Designing an antibody Fv against an SDR family oxidoreductase

The target is an SDR family NAD(P)-dependent oxidoreductase from Pseudomonadota.

Target sequence: MSTWFITGCSTGLGRHFAQTVLERGHNAVVTARNPEKIDDFVAIYPNTALALALDVTNKQQVQKTVQAAQARFGAIDVLLNNPDTVIALP

Starting Fv, with VH and VL each numbered sequentially: VH: QVQLQQPGAELVKPGASVKLSCKASGYTFTSYRIHWVKQRPGHGLEWIGEIFPYNGVTNYNEKIQKKATLTADKSSSTAFMQLSSLTSEDSAVYYCARVIELNGKAVWGAGTTVTVSS VL: DILLTQSPAILSVSPGERVSFSCRASQSIYKFLHWYQQRTNGSPRLLIKYTSTLASGIPSRFSGSGSGTDFTLSINSVESEDIANYYCQQHLSEPYTFGSGTKLEIK

Predicted starting complex, target first:
């Protein structure tokens, strides 16, 4: 079991990666600018999915979101940077 | 057993509105999105949009003239599509479908045939 | 929008023949392509999900292949019950788009 942090999960590749990670029994921090569009992950996987708002261009929000992910699941094992987004992690 | 129930036909006048129903059974209505698809005679399938009944959030096909408004009633496990300002171009069969993106499973209603006739 | 082009518009074959349906995407959709069957007066029925995975209850004579932009649905021995329209659909990103369809006729 590992913890994945995935950007751009409302559509496209990010959403499909999030689906696969959760189906395989891993923890996933799923992010989108509008978290209401990714609430279905939490509805289906309440124990292993965490949905957070993230605008990847906002450094302060990126740091806050990473901290929230670590508080919920501990260490982040995998960062999946969607081709359509860029994030910086410490 | 998952089912989506749609009325068979609606006859409406040009310029009017119609509200199509899609009653879900056999699963947790709020956990899965409901999609709507249009099929005109002699034409293919066109995705209209989707609604997530848990929070009411919708996504629409932005590349076509918006005719549809999607809503959901949790208490009756029913999704609705209201079509407004109807013309003959809106005469079609309208399907609701549960596509479980996370599980890749699909269940389709039987479709409602809308006829716009003066 | 991701355009799906299906060819040919009509396939006319004899029972027992192998038939193939083509679907081409305007950009890479990786493997996020589904195939649907629609018989006259019927609802769409999922045949193949994610390019090559048979949906539950679908006969093994159906198969799918491809990736990226070029996808194929095949029936290895056509039966009379296979008379229908066949549609591909991309499920990579909204708006989810369908091909124009290929009609299968039996001689």

All structures here, and all verdicts on whether a swap strengthens, weakens or preserves binding, come from computation rather than measurement.

1. Due to VH L102S and N103R, the predicted interaction is undermined. In the starting design, VH L102 rests against target Q19, F41 and I44, and its backbone hydrogen-bonds to that glutamine. VH N103 only grazes target Q19, E23 and Y45. The variant cannot be placed reliably on the target, so its contacts are unknown. Serine may give up useful nonpolar packing, though the bulky arginine could also be responsible.

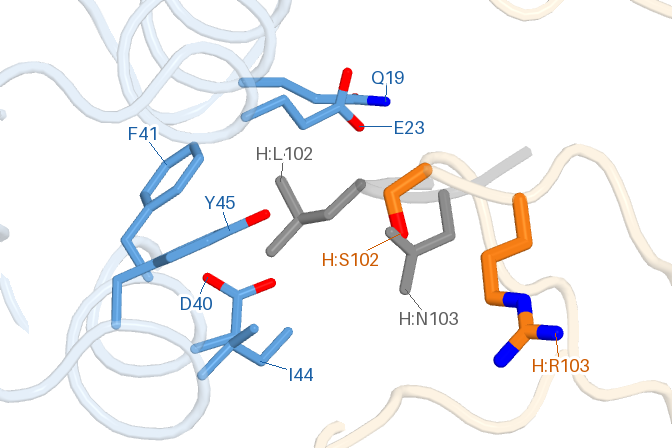
VH L102S and N103R overlaid on the earlier pose near target Q19, E23, F41 and I44, with old side chains gray, new ones orange and target residues blue. Only one of the repeated predictions is pictured each time, with dashes for its possible hydrogen bonds; the text goes by what most predictions agree on, which may be fewer bonds.

2. The change to VH R33K, VH N59E and VL Y50S is predicted to help binding. VH K33 keeps the arginine's hydrogen bond to the backbone of target K37 and stays near the like-charged target R15, but meets target D40 through packing instead of a salt bridge. VH E59 replaces a hydrogen bond to target K37 with a salt bridge and packing, a plausible source of the gain. VL S50 gives up the tyrosine's hydrogen bond to target Q19. Elsewhere, the VL E94 backbone gains a hydrogen bond to target T11, while the VH L102 backbone loses its bond to target Q19. All three swaps enter the running best.

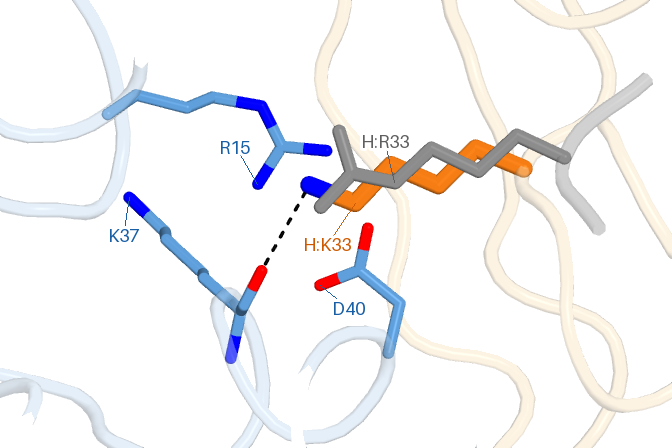
VH R33K beside target R15, K37 and D40.

3. Against the target, the form with VH K33E, VL H91T and VL S93N is expected to perform far worse than the running best. VL H91 lies against target H16 and hydrogen-bonds to it through its own backbone, while VL S93 just brushes target T11 and G12. No dependable pose emerges. Glutamate at VH 33 might suit target R15 but could be repelled by target D40, and threonine may cover target H16 less well than a ring does.

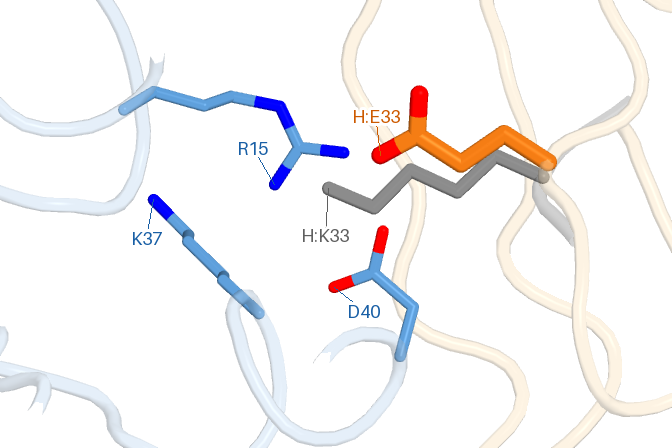
VH K33E superimposed on the earlier pose, with target R15, K37 and D40.

4. Due to VH F52A, VL L92F and VL Y96F, the modelled interaction is severely undermined. Beforehand, VH F52 covers target D39 and D40, VL L92 fits against target G12 and L13 with a backbone-to-backbone hydrogen bond to the glycine, and VL Y96 scarcely reaches target T11. The new arrangement is uncertain. Alanine removes a broad packing surface, and phenylalanine at VL 92 may crowd a close backbone approach.

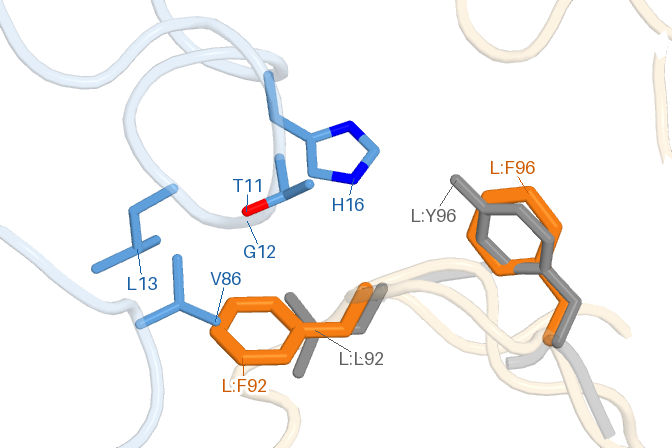
VL L92F and Y96F near target T11, G12, L13 and H16.

5. Combining VH K33E with VL Y30F and H91S hurts predicted binding greatly. VL Y30 normally leans on target L13, and phenylalanine retains its ring. The other swaps look more disruptive, reversing a charge beside target D40 and removing a ring from target H16. Without a trustworthy pose, that reading remains an inference.

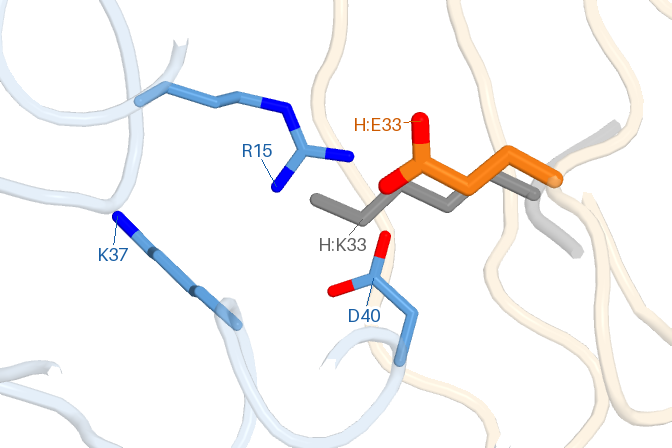
VH K33E set on the earlier pose among target R15, K37 and D40.

6. The form with VH T30V, VH S31T and VL Y30R is computed to perform far worse than the running best. VH T30 and S31 are peripheral: both skim target A43, and the serine also skims target D40 and I44. The variant has no reliable placement. One possible cost is that charged arginine makes a poorer partner than tyrosine for the nonpolar target L13.

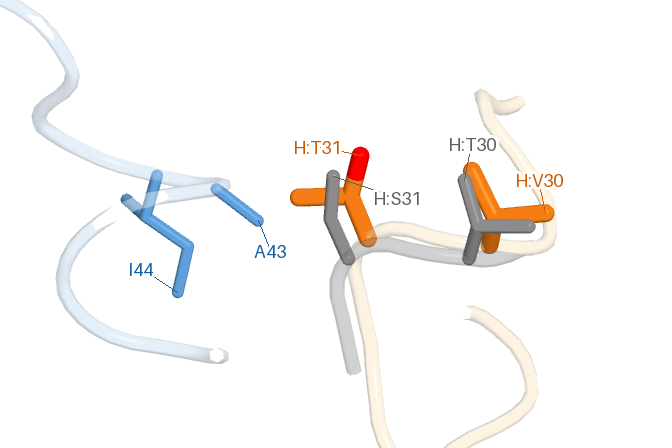
VH T30V and S31T beside target A43 and I44.

7. With VL Y30N and H91S, the predicted interaction is sharply undermined. Rings that contact target L13 and H16, respectively, give way to small polar groups, and the pose becomes uncertain. Lost packing is a reasonable explanation. VH K33 is intact here, so variants containing VL H91S can suffer even without that charge reversal.

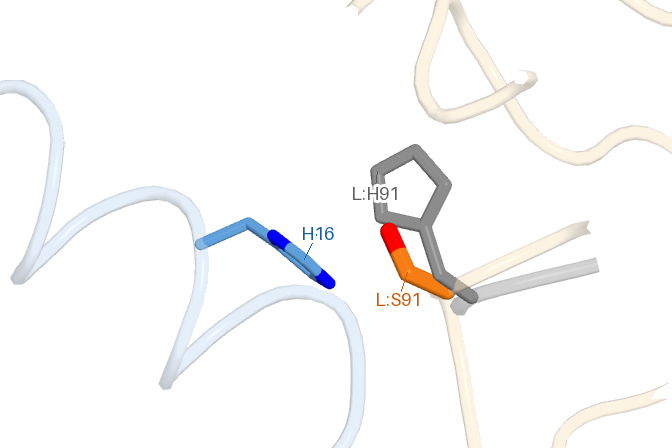
VL H91S next to target H16.

8. The VH L102V and VL Y30F change is expected to hurt binding badly. In the running best, VH L102 sits against target R15 and Q19, and VL Y30 against target L13. Both swaps are conservative, yet no convincing pose results. Valine may be too short, or the tyrosine hydroxyl may matter, but the contacts do not explain so large a loss.

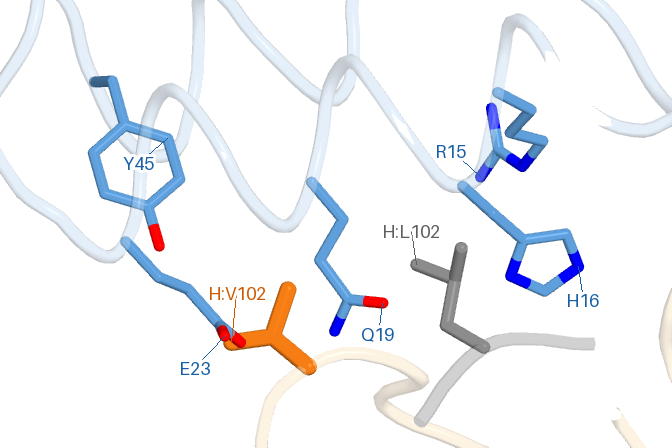
VH L102V overlaid on the earlier pose near target R15, H16 and Q19.

9. Against the target, the VH K33R and E59N form is predicted to perform worse than the running best. Both swaps restore starting residues. VH R33 regains its salt bridge to target D40, while VH N59 trades the salt bridge and packing at target K37 for a hydrogen bond. Because VL S50 stays, this comparison supports the lysine and glutamate as a pair, without separating their contributions.

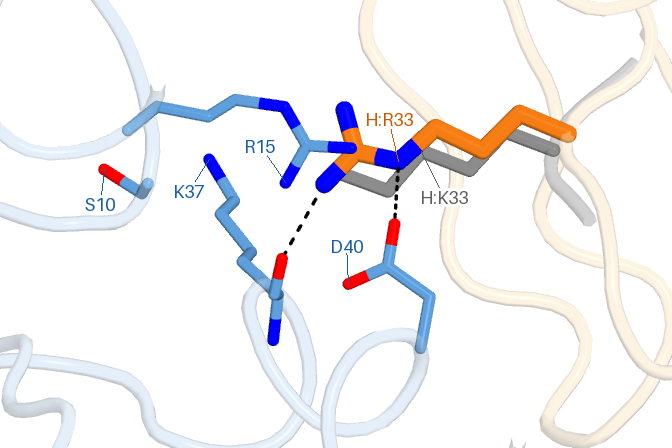
VH K33R with target S10, R15, K37 and D40.

10. Due to VL F32T and E94K, the computed interaction is greatly weakened. VL F32 spans target L13 and H16, and the VL E94 backbone hydrogen-bonds to target T11. The replacements cannot be positioned with confidence. Threonine probably cannot match the ring's coverage, although the charge reversal may contribute too.

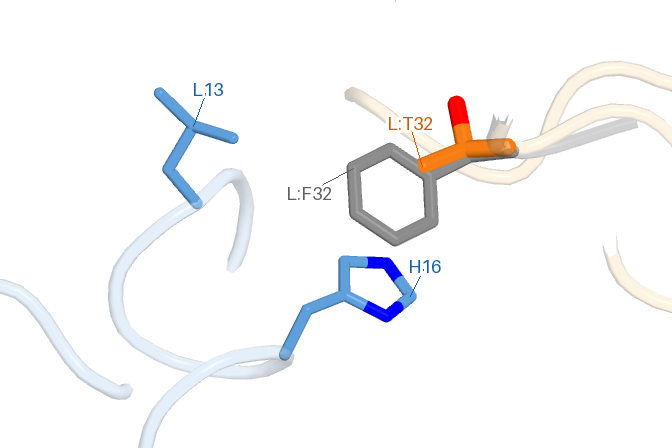
VL F32T superimposed on the earlier pose beside target L13 and H16.

11. Together, VH Y32L, VH K33I and VL F32R hurt predicted binding severely. They alter the ring on target I44, the lysine at target K37 and D40, and the ring on target L13 and H16. The model settles on no credible pose. Isoleucine cannot supply the lysine's side-chain hydrogen bond, and losing two aromatic surfaces may add to the cost.

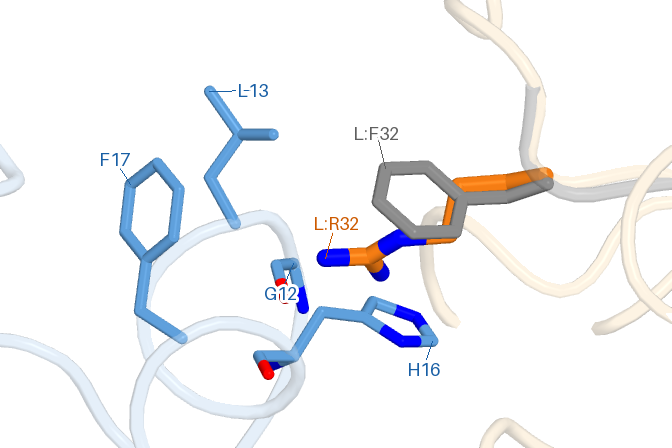
VL F32R set on the earlier pose near target G12, L13, H16 and F17.

12. The form with VH K33E, VL H91S and VL S93N is modelled as performing far worse than the running best. It differs from variant 3 only in having serine instead of threonine at VL 91, and its placement is likewise unresolved. The suspects are again an acid near target D40 and a missing ring at target H16.

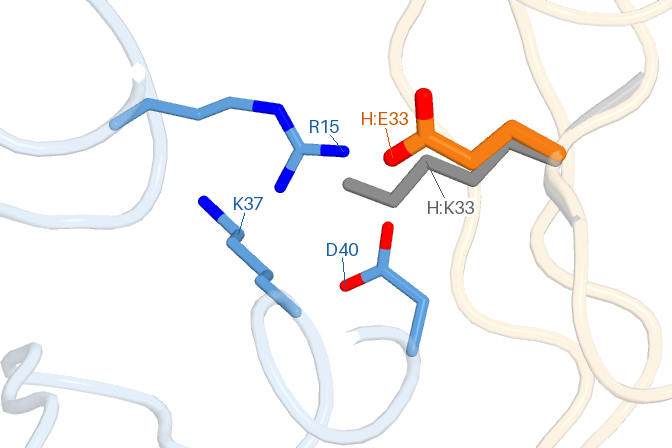
VH K33E overlaid on the earlier pose beside target R15, K37 and D40.

13. Due to VH N103S, VL S93D and VL E94R, the predicted interaction is reinforced. VH N103 had a backbone hydrogen bond to target Q19, whereas the serine only grazes target E23. VL D93 turns a glancing contact with target G12 into packing. At VL 94, the backbone bond to target T11 gives way to a hydrogen bond from arginine to the backbone of target S10, despite the like charge of nearby target R15. VH E59 loses its packing on target K37, and VL L92 its backbone bond to target G12. The new contacts with the target's loop may outweigh these losses. All three swaps carry forward.

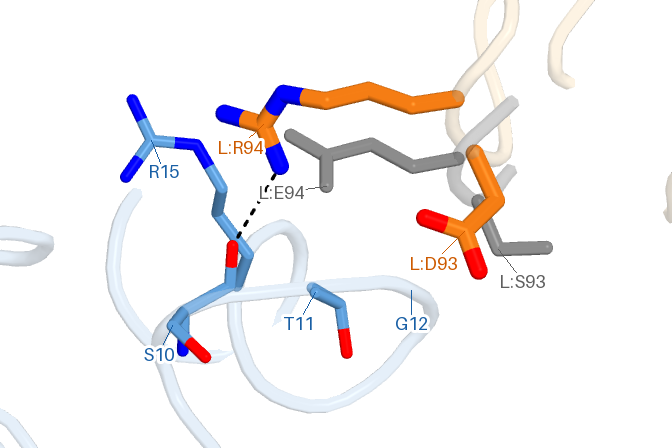
VL S93D and E94R with target S10, T11, G12 and R15.

14. The VH S31K and L102F change helps predicted binding. VH K31 rests on target I44, which the serine hardly reached. VH L102 at this stage packs only against target Q19, while phenylalanine covers target R15, H16 and Q19. Both larger side chains plausibly bury more helical surface, and both join the running best.

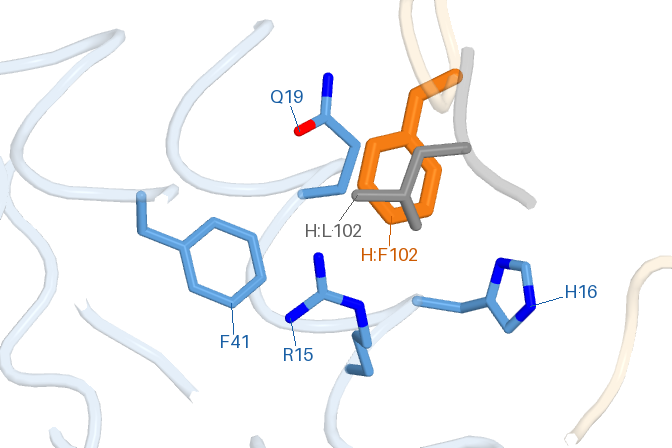
VH L102F beside target R15, H16, Q19 and F41.

15. Against the target, the VL H91S and L92N form is expected to perform far worse than the running best. Both original residues hydrogen-bond through their backbones to target H16, and VL L92 also packs against target L13. Afterwards, VL S91 makes no lasting contact, VL N92 merely brushes target G12, and VL D93 loses its packing on that glycine. The original side chains may therefore help hold this loop's backbone in place.

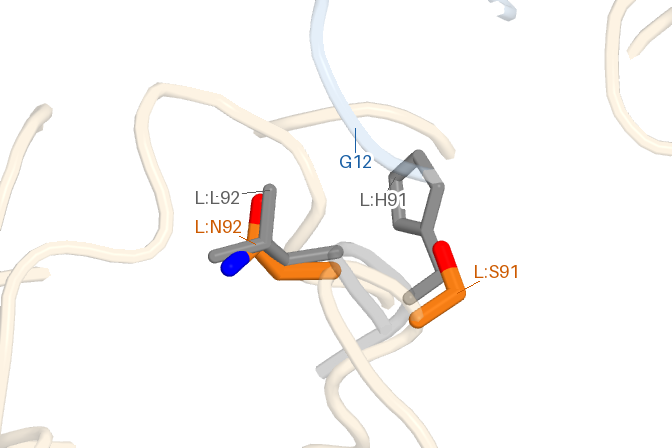
VL H91S and L92N near target G12, with the old binder overlaid on the new pose.

The best design overall is variant 14, which carries VH S31K, R33K, N59E, L102F and N103S with VL Y50S, S93D and E94R. It is predicted to bind far better than the start, with moderate confidence in its modelled interface.

Final sequence: VH: QVQLQQPGAELVKPGASVKLSCKASGYTFTKYKIHWVKQRPGHGLEWIGEIFPYNGVTEYNEKIQKKATLTADKSSSTAFMQLSSLTSEDSAVYYCARVIEFSGKAVWGAGTTVTVSS VL: DILLTQSPAILSVSPGERVSFSCRASQSIYKFLHWYQQRTNGSPRLLIKSTSTLASGIPSRFSGSGSGTDFTLSINSVESEDIANYYCQQHLDRPYTFGSGTKLEIK

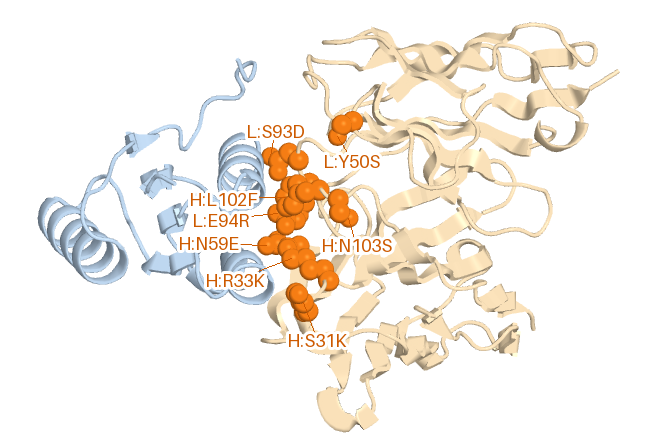
The whole final complex, with the target pale blue, the binder pale orange and side chains that differ from the start as orange spheres.

Every variant combines swaps, so preferences at single positions are inferences. Along the target helix bearing L13, R15, H16 and Q19, the predictions favor large packing groups: aromatics at VL 30, VL 32 and VH 102, histidine at VL 91 and leucine at VL 92. The last two also offer backbone hydrogen bonds to target H16. At the target's S10 to G12 loop, they favor VL D93 and R94, which both hydrogen-bond to its backbone in the final model.

Along target E36 to I44, the favored design keeps rings at VH 32 and 52, lays VH K31 against target I44, and meets target E36 with VH N55 and V57. Its salt bridges join VH K33 to target D40, VH E59 to target K37 and, on the other helix, the unvaried VH E101 to target R15. The predictions disfavor combinations that put an acid at VH 33, shrink VH 102 or VL 91, replace VL Y30 or L92, or trade interface rings for small or charged side chains.